# Designing an antibody against a Sphingomonadales RNA-binding protein

The target is an RNA-binding protein from Sphingomonadales, possibly just one domain of it.

Target sequence: MRVDKFLWFTRLTKTRAMAQAVAAGGHMRIDGRVIDRAHINVAPGNVLSFPLHDRVRVIRIEALPVRRGPAPEARACYSDLSPPPVDGGLAGT

The binder is an antibody Fv with a heavy chain (HC) and a light chain (LC), each numbered sequentially.

Starting design: VH: QVQLVQSGSELKKPGASVRISCKASGYTFTYYHMNWVRQAPGQGLEWMGWINTYTGNPTYAQAFTGRFVFSLDTSVNTAYLQINSLEAGDTAVYYCARPLTLVSDAPAYWGQGTLVTVSS VL: QSALTQPPSASGSPGQSVTISCTGTSSDDRRMSYVSWYQQHPGSAPKLIIYEAKKRPSGVPDRFSGSKSGNTASLTVSGLQAEDEADYYCSSTASLDYDVFGGGTKLTVL

The predicted pose of the binder on its target:
Amino acid sequence: MRVDKFLWFTRLTKTRAMAQAVAAGGHMRIDGRVIDRAHINVAPGNVLSFPLHDRVRVIRIEALPVRRGPAPEARACYSDLSPPPVDGGLAGT
Amino acid sequence: QVQLVQSGSELKKPGASVRISCKASGYTFTYYHMNWVRQAPGQGLEWMGWINTYTGNPTYAQAFTGRFVFSLDTSVNTAYLQINSLEAGDTAVYYCARPLTLVSDAPAYWGQGTLVTVSS
Amino acid sequence: QSALTQPPSASGSPGQSVTISCTGTSSDDRRMSYVSWYQQHPGSAPKLIIYEAKKRPSGVPDRFSGSKSGNTASLTVSGLQAEDEADYYCSSTASLDYDVFGGGTKLTVL
């Protein structure tokens, strides 16, 4: 599943355009590896890190969504690993 | 405090198997991939691959896709490297290493290393 | 494909600066912003001294600095001390799925 579609379907972003911007902006990582393309595929077990709203989100994919569903369905697709803070990962970007 | 403690040195004959353990403490084991790195005597560092400690799915560098097996026991926060059908060329120090942060994949916390000697 | 080339040796006198290069292929420009540098003394595990080309982990002295230009990353050790005599390795992501180490540079303090 494309990472931009994942962000959109799971409501991690409010708009499809924001999902594409986050995925292509040069600051998203999949398992610590930086990507710059919105069409990179993700799978359950991947750890995504990305800047959103002046903080770094760190999530683990639990399942791939089949649609942009209600918020409870969306939240079931990932676990939030953000707290405690991500040390040093954004300082070079 | 993040700590990785590896099993002791091993002396083996060609054709045997060895299993190296790497016990983690001071952090949530399943949040970070575990890297394995080889260093033959007098040689450089060689990345062998990593294991996703949440799913148990290994990724091997191309040179290590055969006789090398990464595994886990999450109940004791331990990663394993098994080397089957040992060859003299497998004589090396083997390191486990954890990434610096959830975001950076740079191996930063290293075990003390395990010397495996394969005598012919 | 994703080889990293380092000089096999470098040297400097106490108090001087030494720069060690790590060169990827021409397609590696973006990846070189994510190079890590490791210091290894004999009989010890590697120690991370630079990550993401120029960041220092907590506890690493500011006389160690990193930079990149195009497909080349550089480690500079200023104010050389005897304890800086060690092997230095660069590393970078070879693809989305794995890393590679450079061949290493033996730094001698004269």

The target's site includes a charged stretch from Arg29 to Asp36, strand residues such as Ser49, Val58 and Arg60, and nearby Ile40, Glu62 and Leu81. Below, residues marked HC or LC, and all replacements, belong to the antibody; the others belong to the target.

Every structure and effect on binding here comes from computation, not experiment. Each design modifies the best design so far and is compared with it, and only improvements carry forward.

## Design 1

In CDR-H3, HC Val103 rests against Arg29 and Ser49, while HC Asp105 touches Gly32 and salt-bridges to Arg33. LC Tyr98, in CDR-L3, grazes Arg33. Is HC Val103Ile + HC Asp105Pro + LC Tyr98Glu favourable or unfavourable for binding?

Prediction: Strongly unfavourable. No reliable binding arrangement emerges, so the contacts cannot show which replacement is responsible.

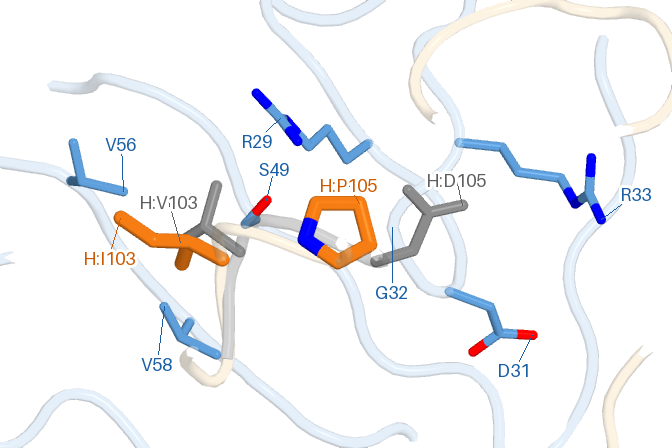
HC Val103Ile + HC Asp105Pro near Arg29, Gly32 and Arg33, with old side chains gray, new ones orange and target residues blue. Only one of the repeated predictions is pictured each time, with dashes for its possible hydrogen bonds; the discussion ignores those that don't recur across predictions.

## Design 2

HC Trp50, in CDR-H2, lies against Asp31 and Arg33. LC Lys55 has no lasting target contact, and LC Tyr98 brushes Arg33. Would dropping HC Trp50Tyr + LC Lys55Trp + LC Tyr98Ile mean missing a better binder?

Prediction: No, binding declines sharply. The antibody's placement becomes uncertain. Tyrosine may cover Asp31 and Arg33 less well than tryptophan's broader ring, though the other replacements could also matter.

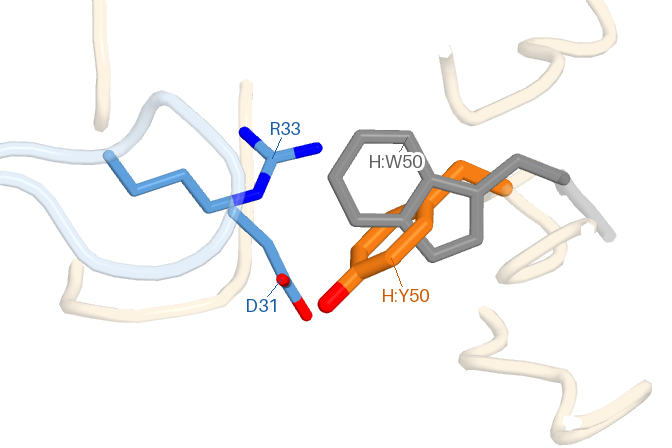
HC Trp50Tyr beside Asp31 and Arg33.

## Design 3

HC His33, in CDR-H1, presses against Asp31, HC Val103 meets Arg29 and Ser49, and LC Asp97 skims Arg33. Does HC His33Asn + HC Val103Ile + LC Asp97Thr help, hurt or make no difference?

Prediction: It helps, and all three carry forward. The antibody shifts: HC Asn33 only grazes Asp31, HC Ile103 leans on Arg29, and LC Thr97 forms a backbone hydrogen bond with Arg33. That bond may contribute, but no replacement can be credited alone.

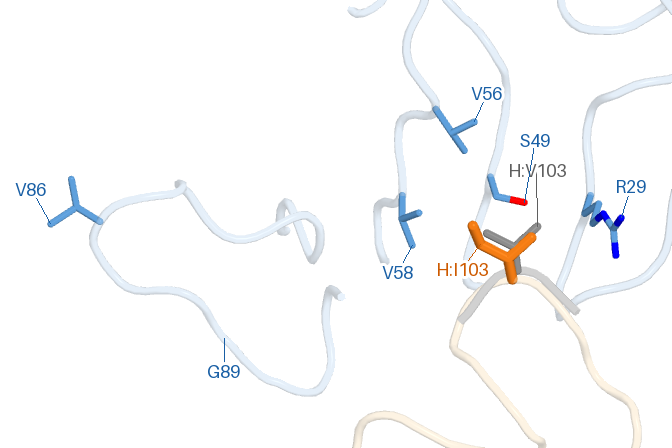
HC Val103Ile among Arg29, Ser49, Val56 and Val58.

## Design 4

HC Tyr54, in CDR-H2, lies against Arg60 and Glu62, hydrogen-bonding to the latter. LC Leu96 touches Ile35 and makes a backbone hydrogen bond with Arg33. Is HC Tyr54Asp + LC Leu96Glu favourable or unfavourable?

Prediction: Very unfavourable. The model finds no convincing complex. Acids probably suit neither spot, since one would face negative Glu62 and the other nonpolar Ile35.

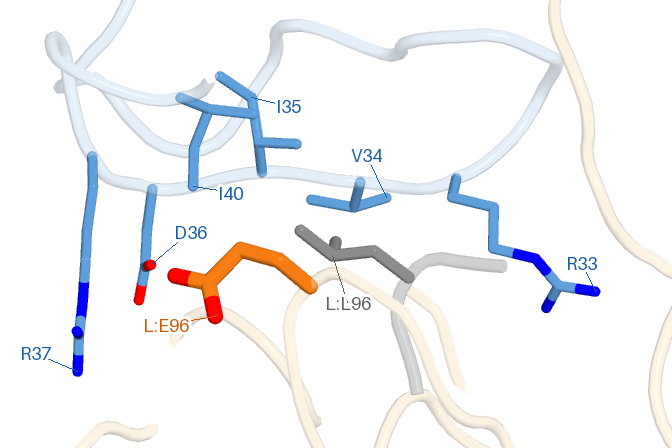
LC Leu96Glu near Arg33, Ile35 and Ile40.

## Design 5

HC Tyr32 makes no regular target contact, and LC Tyr98 just reaches Arg33. Would leaving out HC Tyr32His + LC Tyr98Asn cost us a better binder?

Prediction: No, it binds far less well. No dependable complex forms, which such marginal contacts do not explain.

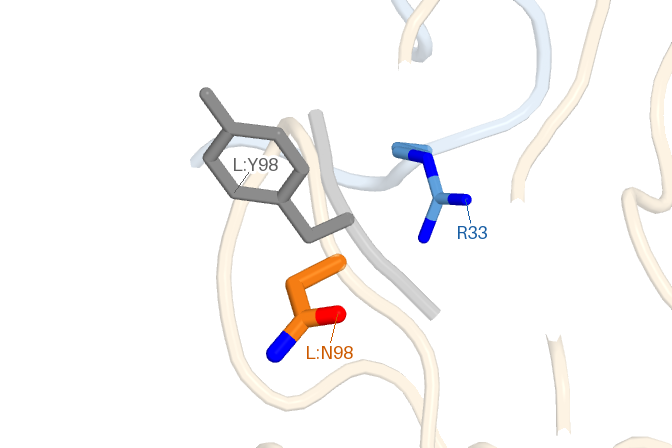
LC Tyr98Asn beside Arg33.

## Design 6

HC Asp105 sits against Gly32 and pairs with the charge of Arg33, which LC Tyr98 brushes. How would you rate HC Asp105Glu + LC Tyr98Arg: helps, hurts or neutral?

Prediction: It hurts badly. The binding geometry is left unresolved. Glutamate may be too long beside Gly32, and the added arginine may repel Arg33.

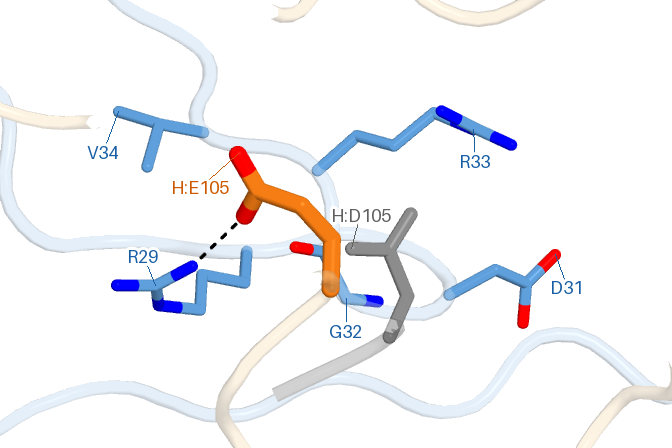
HC Asp105Glu near Gly32 and Arg33.

## Design 7

HC Tyr54 contacts Arg60 and hydrogen-bonds to Glu62, while HC Thr55 skims Pro44 and Gly45. Is HC Tyr54Asn + HC Thr55Tyr good or bad for binding?

Prediction: Very bad. The antibody has no clear placement. Both designs that shorten HC Tyr54 fare poorly, suggesting that its ring and reach matter, although each includes another replacement.

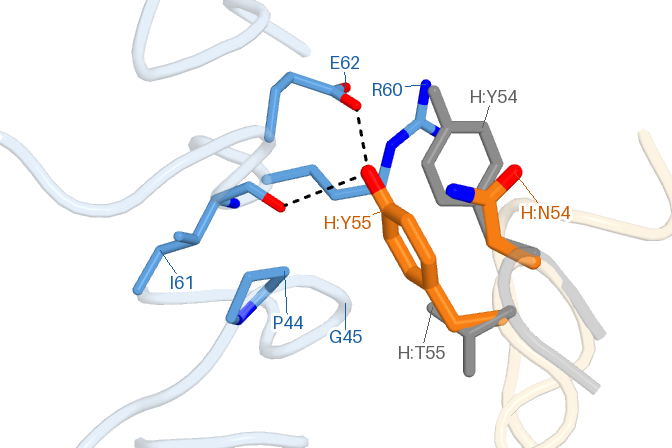
HC Tyr54Asn + HC Thr55Tyr near Pro44, Gly45, Arg60 and Glu62.

## Design 8

HC Thr101 has no consistent target contact; HC Asp105 touches Gly32 and salt-bridges to Arg33. Would discarding HC Thr101Asp + HC Asp105Pro mean missing a better binder?

Prediction: Yes, keep both; it binds better. The antibody repositions, with HC Pro105 against Gly32, its salt bridge gone, and HC Asp101 still not engaging the target. Proline may stiffen CDR-H3 usefully. It also appears in Design 1, so its value seems to depend on the accompanying residues.

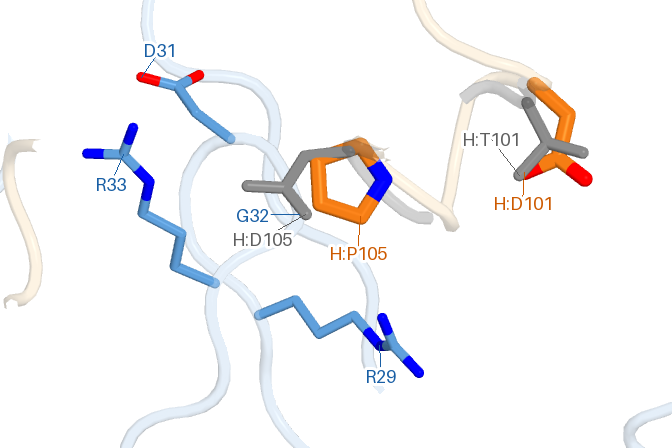
HC Thr101Asp + HC Asp105Pro with Arg29, Gly32 and Arg33.

## Design 9

HC Thr30 grazes Arg60, and HC Pro105 rests on Gly32. Does HC Thr30Val + HC Pro105Arg help, hurt or change nothing?

Prediction: It hurts greatly. No trustworthy arrangement appears. A long, positive side chain is probably unwelcome so near Arg29 and Arg33.

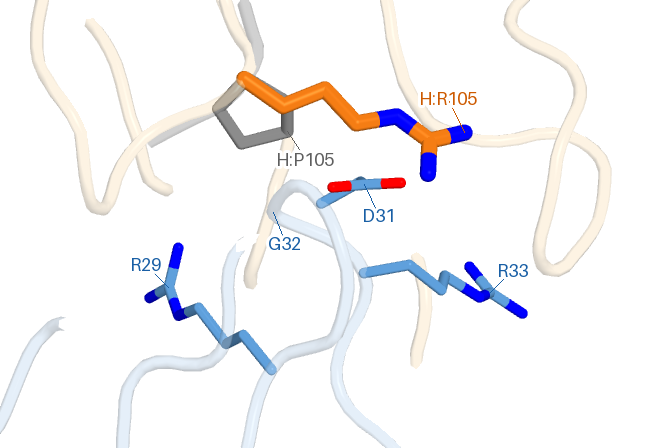
HC Pro105Arg near Arg29, Gly32 and Arg33.

## Design 10

HC Ile103 now touches Val58 and Arg29, with a backbone hydrogen bond to the latter. HC Ser104 brushes Arg29, and HC Pro105 meets Gly32. Is HC Ile103Val + HC Ser104Asn + HC Pro105Asp favourable or unfavourable?

Prediction: Strongly unfavourable. The model cannot settle on a complex. Two replacements restore starting residues, which may no longer suit the altered loop, but the new asparagine could equally be responsible.

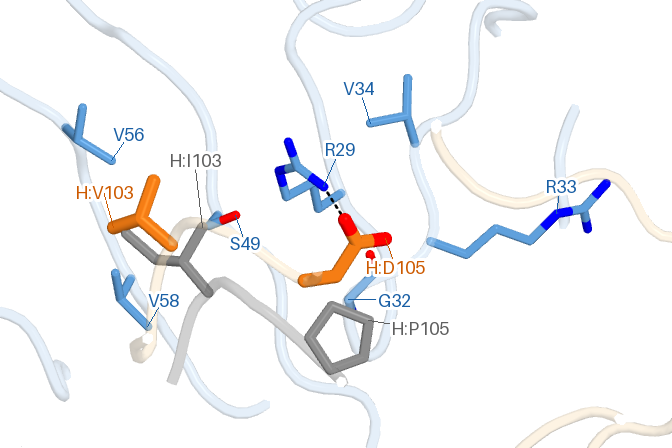
HC Ile103Val + HC Pro105Asp near Arg29, Gly32, Arg33 and Val58.

## Design 11

LC Thr97 makes a backbone hydrogen bond with Arg33, which LC Tyr98 touches lightly. Would skipping LC Thr97Tyr + LC Tyr98Asp lose a better binder?

Prediction: No, binding falls steeply. Neither new residue holds a target contact. LC Tyr34 gains contact with Arg29, but LC Leu96 loses both Ile40 and its backbone bond to Arg33, suggesting that CDR-L3 is displaced.

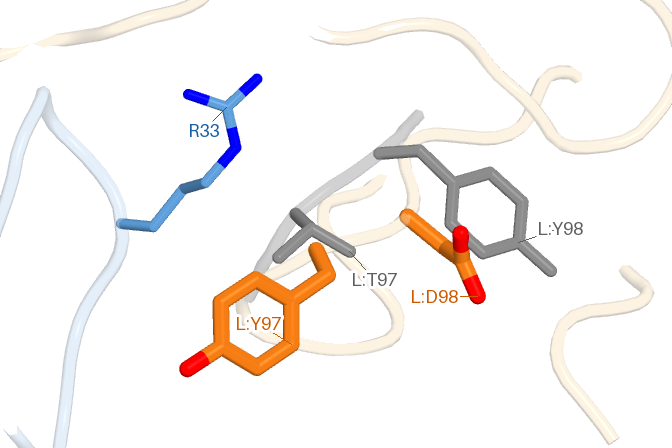
LC Thr97Tyr + LC Tyr98Asp beside Arg33.

## Design 12

Again, LC Thr97 is hydrogen-bonded to Arg33 and LC Tyr98 grazes it. Does LC Thr97His + LC Tyr98Glu help, hurt or leave binding unchanged?

Prediction: It helps, and both carry forward. The new residues only skim Arg33, and the bond from position 97 disappears, so contacts do not explain the gain. Attraction to Arg33 is possible, but acids at LC position 98 also occur in Designs 1 and 11, so charge alone is insufficient.

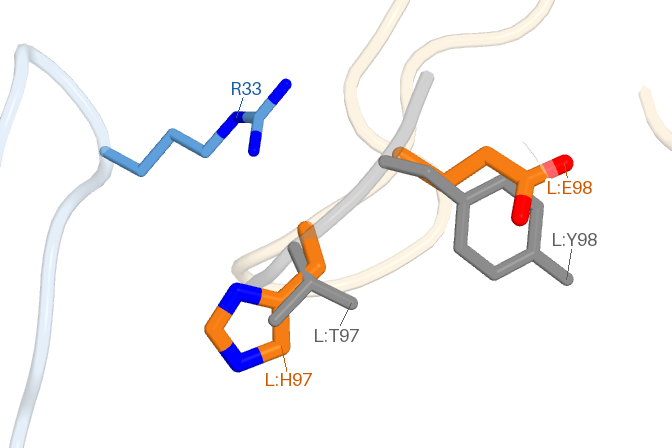
LC Thr97His + LC Tyr98Glu beside Arg33.

## Design 13

HC Ala106 has no steady partner on the target, while LC Thr93 lies against Arg33. Is HC Ala106Ser + LC Thr93Pro favourable or unfavourable?

Prediction: Favourable, and both are kept. Neither new residue maintains a target contact, but LC Arg30, in CDR-L1, now settles against Asp36. The benefit may be indirect, through loop shape.

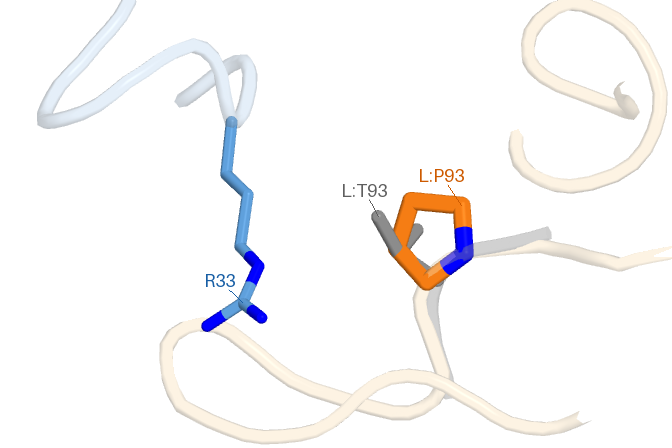
LC Thr93Pro beside Arg33.

## Design 14

HC Thr30 brushes Arg60, and HC Ile103 fits against Arg29 and Val58. Would dropping HC Thr30Pro + HC Ile103Ala mean missing a better binder?

Prediction: No, it binds much more weakly. No credible complex emerges. Alanine probably leaves a gap by Val58, and proline may distort CDR-H1.

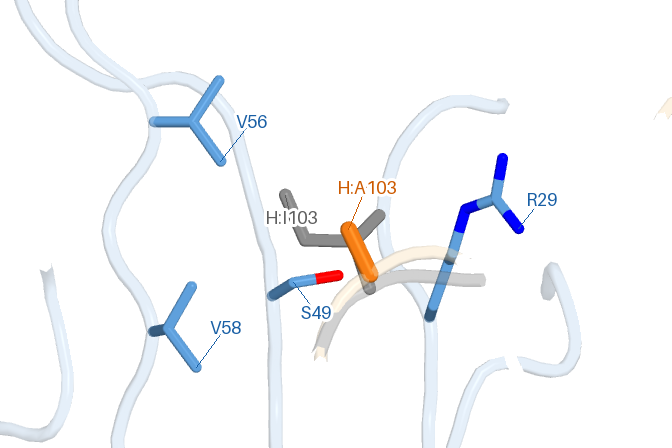
HC Ile103Ala, laid onto the earlier design's pose, near Arg29 and Val58.

## Design 15

HC Pro105 rests on Gly32. LC Leu96 nestles against Ile35 and Ile40 and makes a backbone bond with Arg33. How does HC Pro105Asn + LC Leu96Gly rate: helps, hurts or neutral?

Prediction: It hurts severely. HC Asn105 still meets Gly32, but LC Gly96 merely grazes Arg33. LC Glu98 gains a backbone hydrogen bond to Arg33, while HC Trp50 loses contact with that arginine. Uncovering the isoleucines is a likely cost.

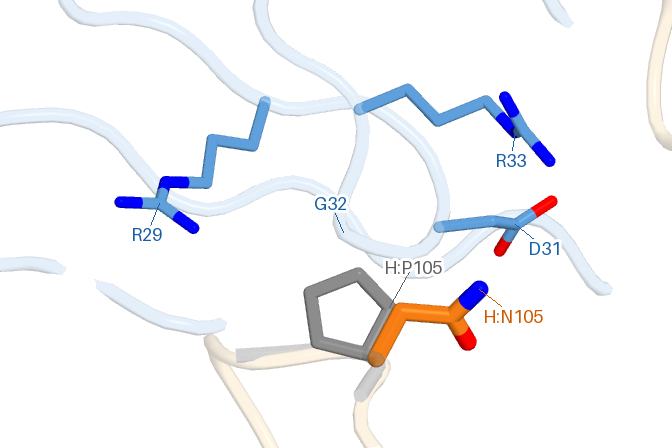
HC Pro105Asn near Gly32 and Arg33.

## Design 16

HC Leu102 lies against Val58 and Leu81, and HC Ser104 skims Arg29. Is HC Leu102Trp + HC Ser104Gly favourable or unfavourable?

Prediction: Highly unfavourable. The antibody's position becomes doubtful. Tryptophan may overfill this nonpolar patch, and glycine may loosen the loop.

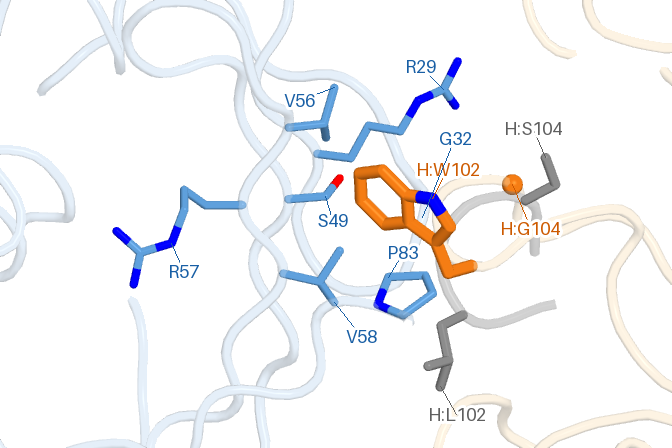
HC Leu102Trp + HC Ser104Gly near Arg29, Val56 and Val58.

## Design 17

LC Leu96 touches Ile35 and Ile40 and hydrogen-bonds to Arg33, which LC His97 brushes. Would omitting LC Leu96Met + LC His97Glu cost us a better binder?

Prediction: No, binding declines. LC Met96 keeps the backbone bond and Ile35 but leans on Arg33 instead of Ile40. LC Glu97 only grazes Arg33, and LC Arg30 no longer lies snugly against Asp36. Branched leucine may fit the isoleucines better than flexible methionine.

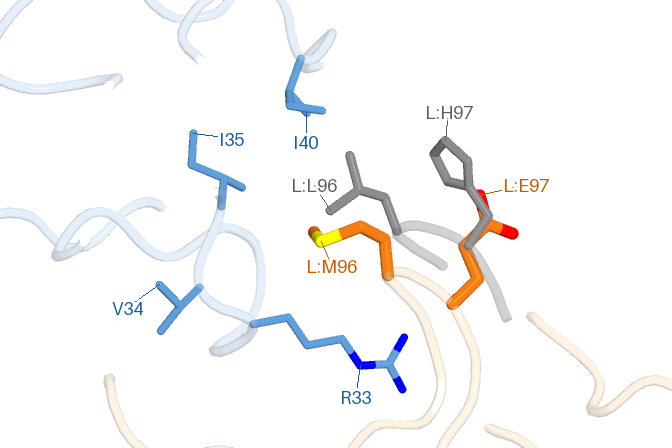
LC Leu96Met + LC His97Glu near Arg33, Ile35 and Ile40.

## Design 18

HC Pro105 sits against Gly32, and LC Asp99 salt-bridges to Arg33. Does HC Pro105Ala + LC Asp99Asn help, hurt or make no difference?

Prediction: It hurts. HC Ala105 still touches Gly32, but LC Asn99 hardly reaches Arg33, and LC Leu96 loses Ile35. Removing the charge that pairs with Arg33 is a plausible cause, though losing proline's rigidity may contribute.

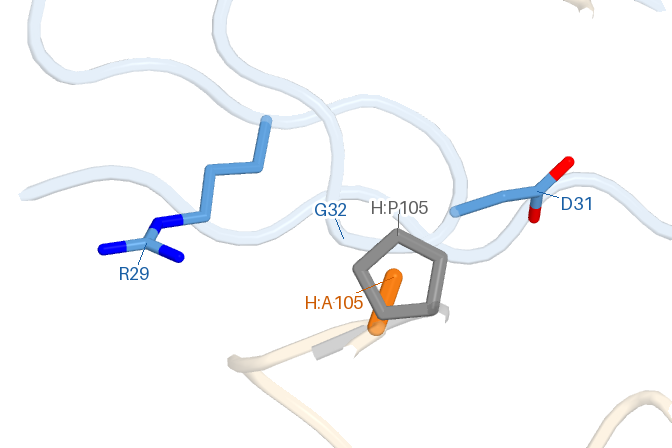
HC Pro105Ala near Arg29, Asp31 and Gly32.

## The best design and what the target wants

Design 13 is the best overall, with a confidently modelled interface and far better predicted binding than the start. It carries HC His33Asn + Thr101Asp + Val103Ile + Asp105Pro + Ala106Ser and LC Thr93Pro + Asp97His + Tyr98Glu.

Final sequence: VH: QVQLVQSGSELKKPGASVRISCKASGYTFTYYNMNWVRQAPGQGLEWMGWINTYTGNPTYAQAFTGRFVFSLDTSVNTAYLQINSLEAGDTAVYYCARPLDLISPSPAYWGQGTLVTVSS VL: QSALTQPPSASGSPGQSVTISCTGTSSDDRRMSYVSWYQQHPGSAPKLIIYEAKKRPSGVPDRFSGSKSGNTASLTVSGLQAEDEADYYCSSPASLHEDVFGGGTKLTVL

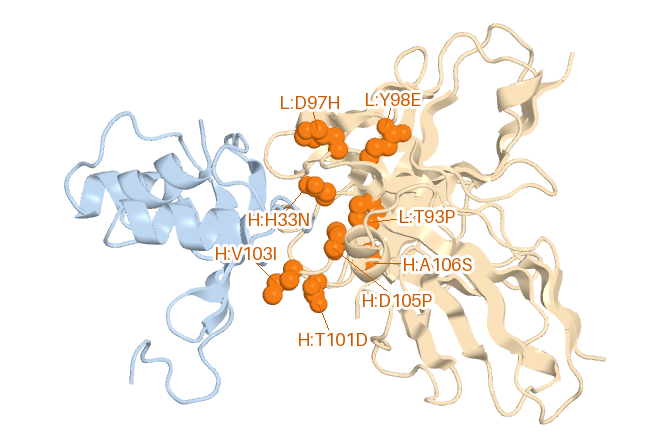
The final complex, with the target pale blue, the antibody pale orange and side chains that differ from the start as orange spheres.

Because replacements always come in groups, preferences at single positions are inferences. The predictions favour charge partners along the target's charged stretch: LC Asp99 for Arg33, LC Glu52 for Arg29 and LC Arg30 for Asp36. They favour branched nonpolar side chains at LC Leu96, against Ile35 and Ile40 with its backbone bonded to Arg33, and at HC Leu102 and HC Ile103, around Val58. Compact, rigid HC Pro105 suits Gly32 in the final loop.

Aromatic rings supply broad contact: HC Trp50 on Asp31 and Arg33, HC Tyr54 on Arg60 and Glu62, HC Tyr31 on Leu81 and LC Tyr34 on Val34. Polar HC Asn52 hydrogen-bonds to the backbone of Gly45.

The predictions argue against shrinking HC Trp50, HC Tyr54 or HC Ile103, enlarging HC Leu102, replacing LC Leu96, neutralising LC Asp99, or adding arginine near Arg33.